Editing a minibinder against a clam actophorin-like protein

The target is an actophorin-like protein from the Veneridae: MSSGVKIAEDVKEKYQLVKTGKKNPYVIYKIADDLKNIVVDKLGEEGETFEDFRQHMLAAAESGQGRYAVYDLVKDDASKNKTGDLVFIVWISDDKCGIKQKMLYSSSKDAIKKACVGFKKELQCNDESELTLKELNEKMK

The starting design is a 78-residue minibinder: SEPDFSSDEERRAWLIPEVGYEYRVLVPYVPERSRMLLEKARKAGGTRALVREARRKIEKLKRRTAAYIRRRVREIPQ

Predicted complex (target, then binder):
């Protein structure tokens, strides 16, 4: 293959903090500007809410970019989810992502999913109305 | 991002496989996203307005994808 996206060294470490740790409610990943590496974009800090997370994801789309994320519904008090449900999120805005970004995020998701073993469900979001706590909770039912 | 090249021949040799890969990924992407858009419209009630809007988005995706690929092909030195 002429290209393949590699997974940065700390991707698994930060995923484990969300999966098994108590403090970090989410992690966001991006394809770096070199278009060759998936890197950690942001590790959510203790006490951040889904709305804080959502604003980071929306900001990426305003720059024409996609994102991946893992969100832990148990650590979000507003979710009312107590079963430890990790959701893997693919964020590719129909309206805001360019064709190359759509291509890159669609074709690279399997690579990042292999680094993030143990999430319960996957959710693909393509507009901002789909990137909601309601959609995450419904996916887990 | 594109490397710096010392010649058109070197740039061409790099671009051909890149554009080929982009094409192979985008060909299945468009019909799959189109199916998702129509299914979303159906789940929301399937009204003529909802289906028309989904079809508008599908045509926009098709046009943008085709334009992207044509632009990438034109960037390959002869």

The site centres on a target helix bearing Ile99, Lys100, Lys102, Met103, Ser106 and Ser107, flanked by the target's N-terminus and by loops carrying Asp94, Asn126 and Asp127. The binder meets it with two helices. All structures and binding outcomes here are computed, not measured. Each step edits the best design so far, the incumbent, and is compared with it.

In the binder's first helix, Tyr29 rests against target Lys102 and Ser106, while Arg33 forms a salt bridge with target Asp94 and a hydrogen bond with Asn126. What do Tyr29His and Arg33Asp do together?

Prediction: The pair is strongly deleterious, and no reliable pose emerges. Histidine offers less packing surface, and aspartate probably repels Asp94, but their effects cannot be separated.

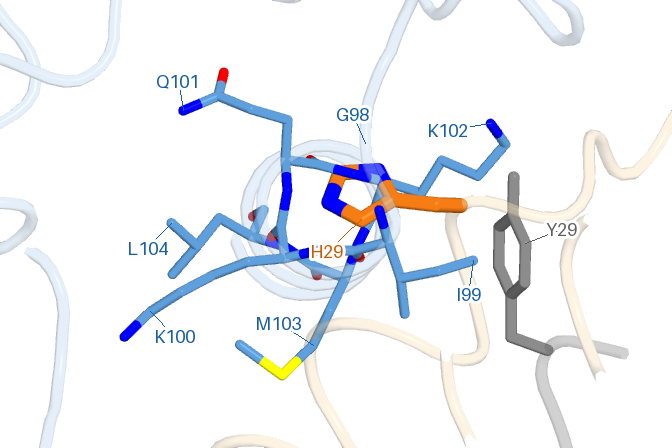
Tyr29His, laid onto the earlier pose near target Lys102 and Met103, with the old side chain gray, the new one orange and target residues blue. These views use one predicted model apiece and draw its polar contacts as dashes; the text counts only contacts that most of the models share.

Val25, in the first helix, lies against target Met103 and Ser107. How does Val25Ala fare?

Prediction: The edit is neutral and is not kept. Alanine loses Ser107 but still reaches Met103, and binder Met36 picks up target Gln124. Valine's extra bulk seems dispensable.

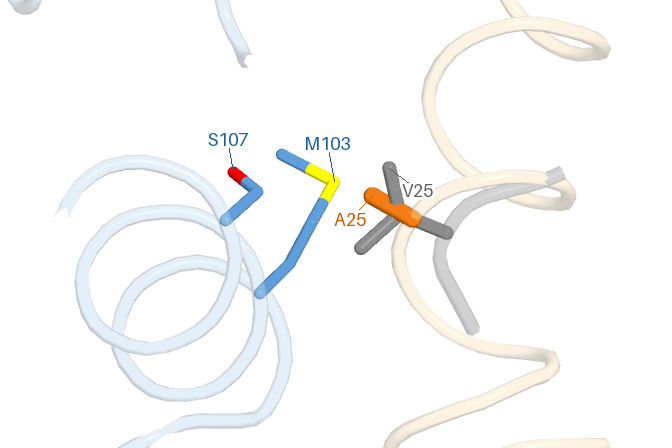
Val25Ala beside target Met103 and Ser107.

Pro28 sits in the same helix without a steady target contact. What comes of Pro28Gly?

Prediction: Binding is predicted to improve, giving a new incumbent. Glycine makes no steady contact either, though binder Met36 now meets target Gln124. Proline lacks the backbone NH that helices use for hydrogen bonding, so removing it may let this one settle.

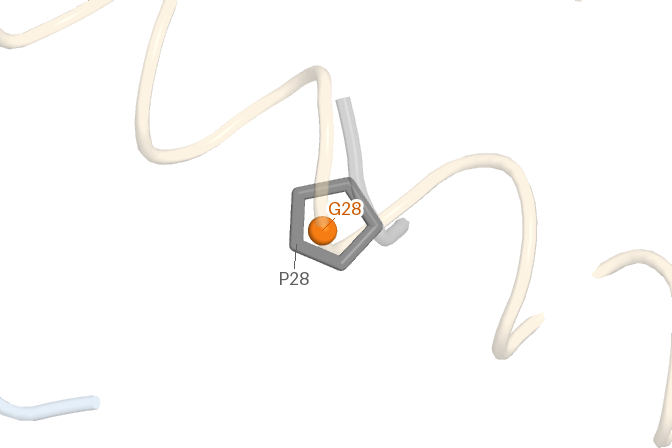
Pro28Gly, with no target residue close enough to draw.

Leu61, in the second helix, packs against target Lys102. What is the effect of Leu61Trp?

Prediction: The variant scores far below the incumbent and has no dependable pose. The large indole ring probably does not fit the space leucine occupies.

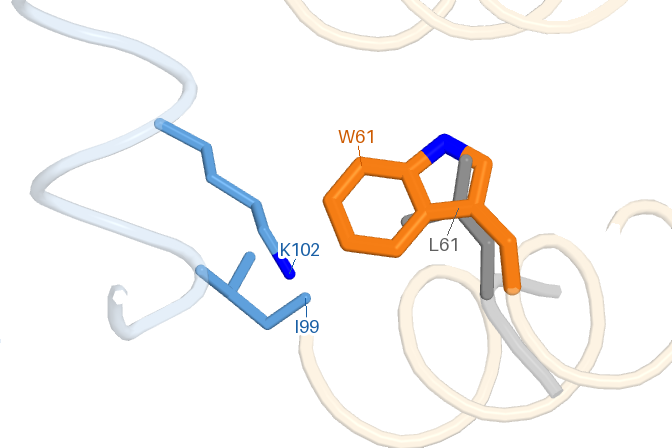
Leu61Trp near target Ile99 and Lys102.

Asp4 lies in a binder loop and has no lasting contact with the target. Does Asp4Glu change anything?

Prediction: Predicted affinity is about the same, and Asp4 stays. Glutamate keeps the charge and likewise finds no partner.

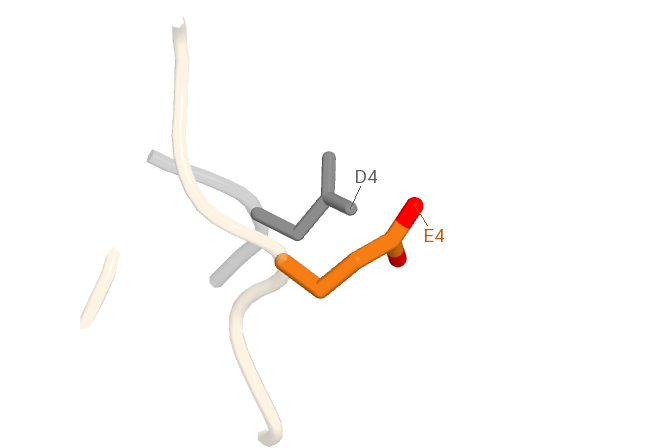
Asp4Glu, with no target residue within drawing range.

Back at the leucine that touches target Lys102, how does Leu61Met compare?

Prediction: It is predicted to bind more weakly and is dropped. Methionine holds no steady contact. Taken with the tryptophan result, this suggests that leucine's compact, branched shape matters beyond its hydrophobicity.

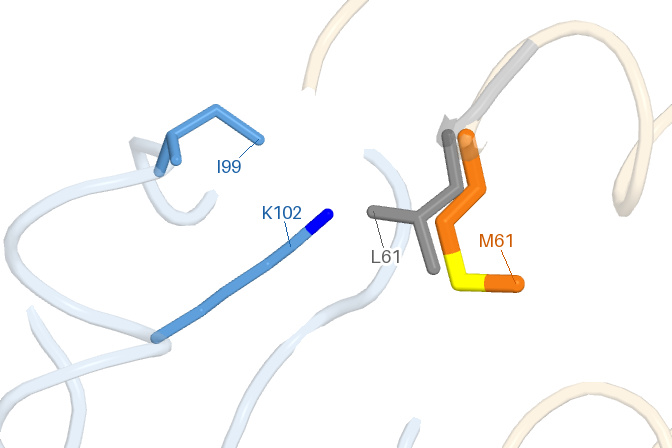
Leu61Met near target Ile99 and Lys102.

In the incumbent's first helix, Glu22 touches target Met103, and Val25 touches target Met1, Met103 and Ser107. What follows from Glu22Gly with Val25Asn?

Prediction: The pair scores level with the incumbent and is not adopted, but the pose shifts. Gly22 only grazes target Ile99, while Asn25 packs against that residue and hydrogen bonds to its backbone. Binder Leu26 loses Ile99 and Met103. Binder Tyr21 trades Ser3 for Lys100 and Met103, and binder Glu18 pairs with Lys100. The gains appear to offset the losses.

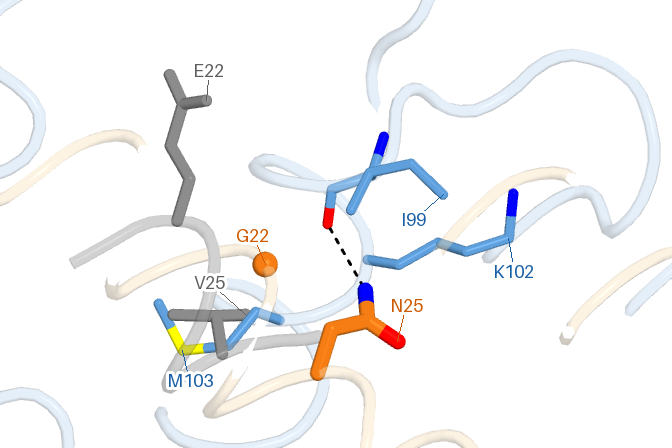
Val25Asn and Glu22Gly near target Ile99, Lys102 and Met103, with the old binder laid onto the new pose.

Along the same helix, Glu22 leans on target Met103 and Met36 on target Gln124. Where do Glu22Tyr and Met36Ser leave the design?

Prediction: Predicted affinity is much lower, so both are discarded. Tyr22 still touches Met103, but Ser36 no longer holds Gln124. The cost could lie in that lost packing, in swapping an acid for a bulky ring near target Lys100, or in both.

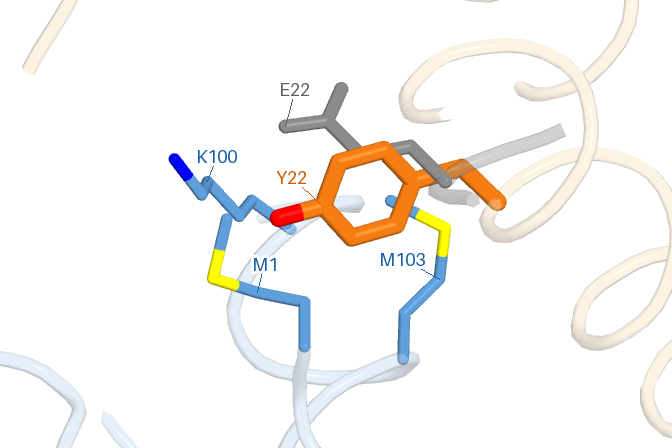
Glu22Tyr with target Met1, Lys100 and Met103.

Tyr68, in the second helix, covers target Ile99 and Lys100. What does Tyr68Thr do?

Prediction: It is predicted to impair binding severely and is rejected. Threonine keeps only Ile99. Binder Leu26 loses Met103, Leu61 loses Lys102, and Tyr29 leaves Ser106 for target Ile92 and Asp94. The ring probably helps seat the whole interface.

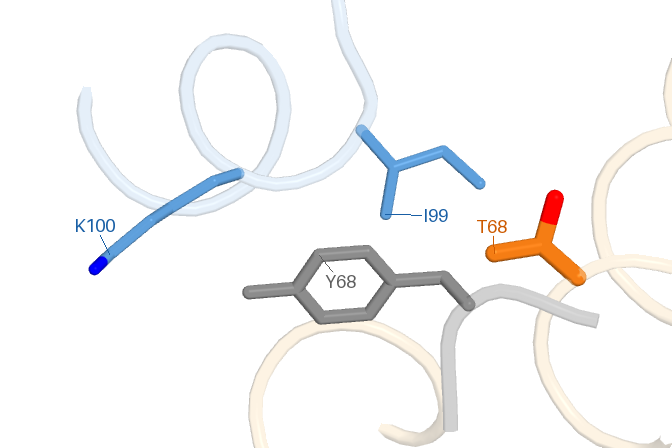
Tyr68Thr beside target Ile99 and Lys100.

Binder Val25 still contacts target Met1, Met103 and Ser107. How does Val25Leu perform?

Prediction: The result is neutral, and valine remains. Leucine trades Ser107 for Ser3, and salt bridges appear from binder Glu22 to target Lys100 and from binder Glu32 to target Lys109. Added contacts need not raise predicted affinity.

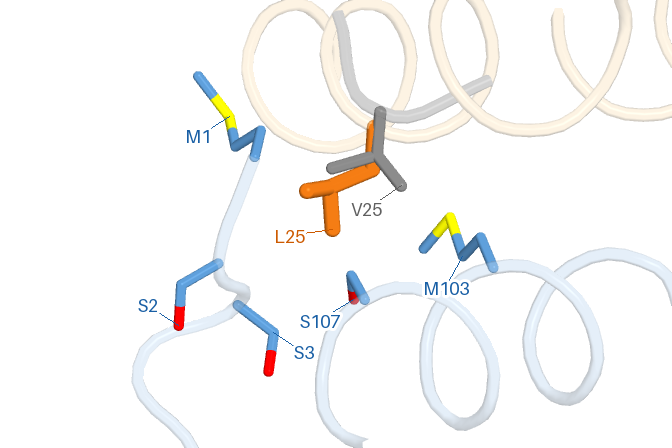
Val25Leu among target Met1, Ser2, Ser3, Met103 and Ser107.

Val25 has those same partners, while Arg52, in the second helix, has no steady one. What happens when Val25Ala is combined with Arg52Glu?

Prediction: The pair is beneficial and becomes the incumbent. Ala25 touches only Met103, and Glu52 stays clear of the target. Binder Tyr21 gains a hydrogen bond to Ser107 and Glu22 bridges to Lys100, although binder Arg72 also comes near that lysine. Reducing the binder's positive charge might suit this lysine-rich site. However, Val25Ala was tried alone only before Pro28Gly, and Arg52Glu never was, so neither can take the credit.

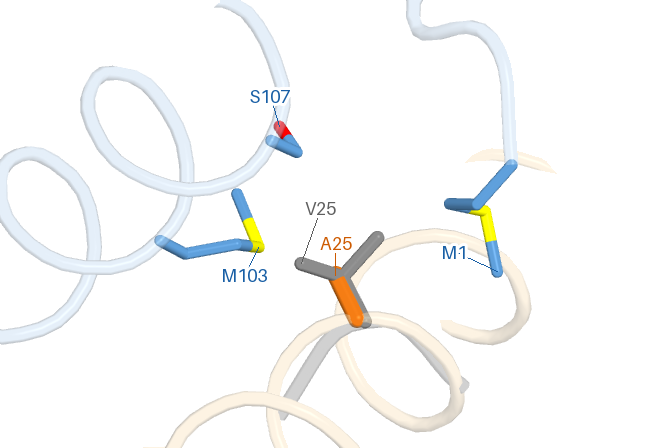
Val25Ala with target Met1, Met103 and Ser107.

Pro31, in the first helix, makes no steady target contact. What is the outcome of Pro31Ala?

Prediction: This variant scores above the incumbent and replaces it. Alanine also stays off the target. Binder Tyr29 gains Ile92, while Tyr21 loses its bond to Ser107 and binder Arg24 leaves Met1. Alanine favors helices, so the likely benefit is a more regular backbone.

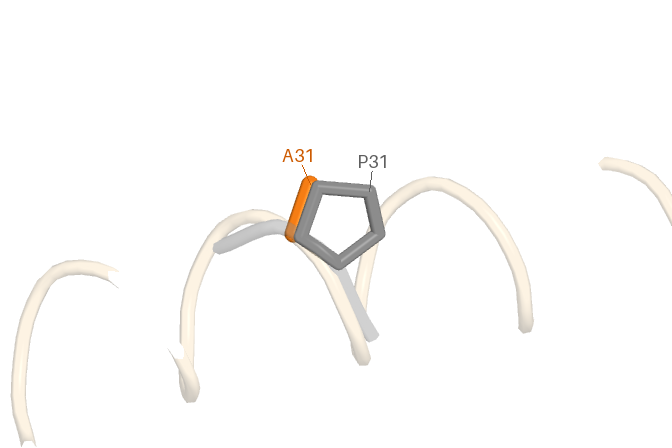
Pro31Ala, with no target residue near enough to show.

Binder Tyr21 packs against target Met1 and Ser3 and hydrogen bonds to the backbone of Ser2 and Ser3. Binder Tyr29 lies across target Ile92, Lys102 and Ser106. What do Tyr21His and Tyr29Gly bring?

Prediction: The design is predicted to bind far more weakly and is set aside. Neither new residue holds a steady contact, and the binder's Glu32 and Leu61 lose target Lys109 and Lys102, respectively. Losing aromatic surface is a plausible cause, though this step cannot say at which position.

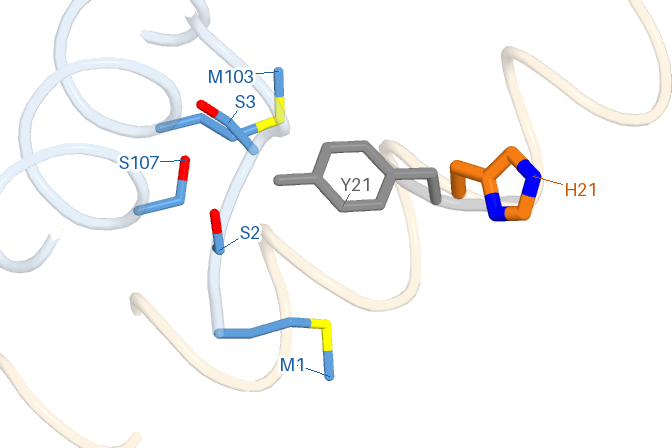
Tyr21His near target Met1, Ser2, Ser3, Met103 and Ser107.

With binder Tyr21 still against the target's N-terminus, what does Tyr21Ser do alone?

Prediction: It scores about the same, and tyrosine is retained. Serine gives up those contacts at no evident cost, perhaps because chain ends are mobile. This points to Tyr29Gly as the likelier problem in the previous step, although histidine at 21 was never tested alone.

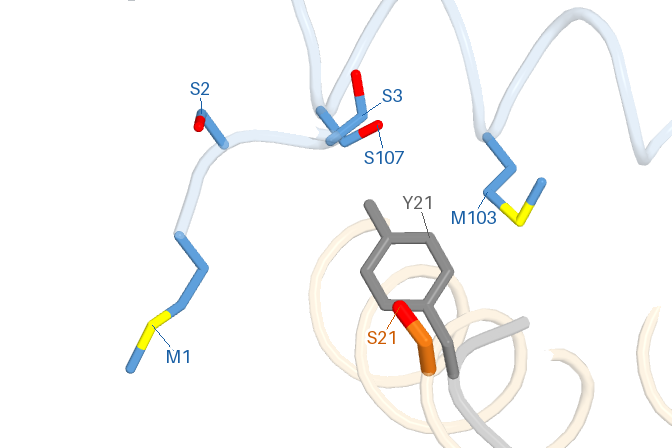
Tyr21Ser near target Met1, Ser2, Ser3, Met103 and Ser107.

Arg64, in the second helix, hydrogen bonds to the backbone of target Asp94 and Cys97, touches Ile99, and sits near the like-charged Lys102. How does Arg64Gln turn out?

Prediction: The edit is neutral and is not carried forward. Glutamine exchanges those contacts for a hydrogen bond to Lys102, and binder Tyr29 gains one to Asn126. Relief from repulsion may balance what is lost.

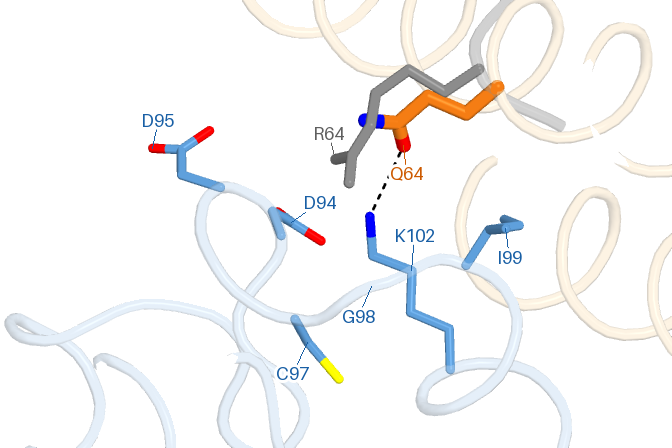
Arg64Gln among target Asp94, Cys97, Ile99 and Lys102.

Binder Ala25 touches target Met103, and binder Tyr68 covers target Ile99 and Lys100. What about Ala25Val with Tyr68Phe?

Prediction: Predicted affinity is essentially unchanged, so the incumbent stands. Valine regains Ser107, and phenylalanine keeps both of tyrosine's partners. Set beside the threonine result, this suggests that position 68 needs the ring more than the hydroxyl.

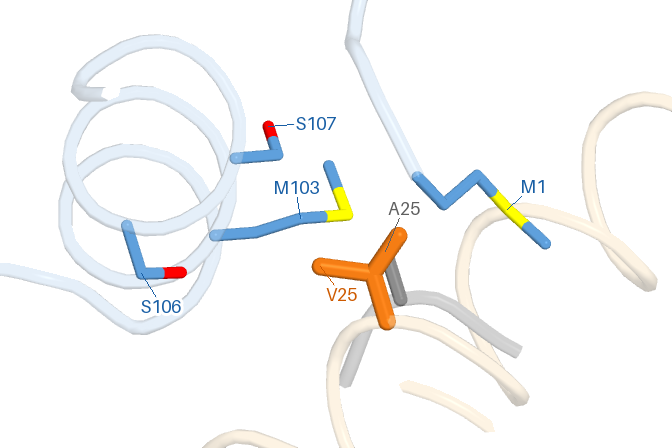
Ala25Val with target Met1, Met103, Ser106 and Ser107.

Thr65, in the second helix, just brushes target Ile99. What results from Thr65Gln?

Prediction: The edit is deleterious and is not kept. Glutamine makes the same glancing contact, so the contacts do not explain the drop.

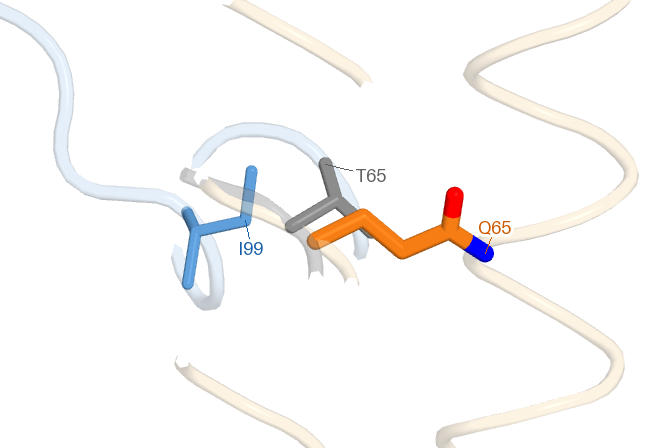
Thr65Gln beside target Ile99.

The best design carries Val25Ala, Pro28Gly, Pro31Ala and Arg52Glu. It scores far above the start and has a confidently predicted interface: SEPDFSSDEERRAWLIPEVGYEYRALVGYVAERSRMLLEKARKAGGTRALVEEARRKIEKLKRRTAAYIRRRVREIPQ

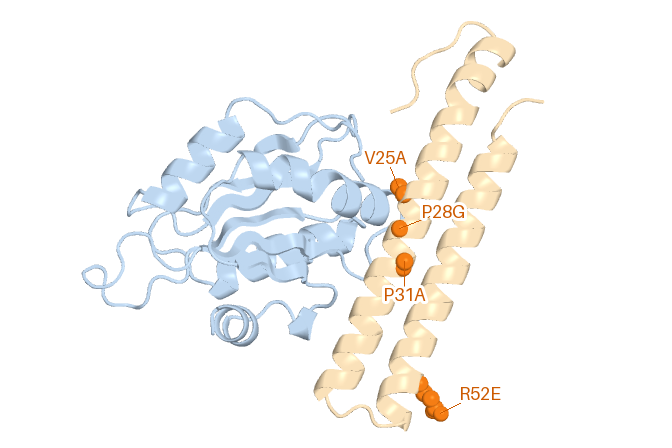
The final complex, with the target pale blue, the binder pale orange and side chains that differ from the start as orange spheres.

The predictions favor a binder that covers target Ile99, Met103 and the hydrocarbon stems of Lys100 and Lys102. That means an aromatic ring at binder position 68, leucine at 61 and probably tyrosine at 29, although 29 was only edited alongside other positions. Binder Leu26, never edited, adds packing on Ile99 and Met103, and Met36 rests on Gln124.

Around this core, the modelled charges are mostly complementary. Binder Glu22 and Glu32 meet target Lys100 and Lys109, binder Arg33 meets Asp94, Lys60 meets Asp95, and Lys40 meets Asp127 and Glu130. None of these pairs was tested in isolation. Binder positions 21, 25 and 64 appear more forgiving.

The predictions also favor replacing the prolines at 28 and 31, even though neither holds a target contact. They argue against threonine at 68, tryptophan or methionine at 61, glutamine at 65, and the combination of Glu22Tyr with Met36Ser, and they give reason to avoid shrinking Tyr29 or placing an acid opposite target Asp94.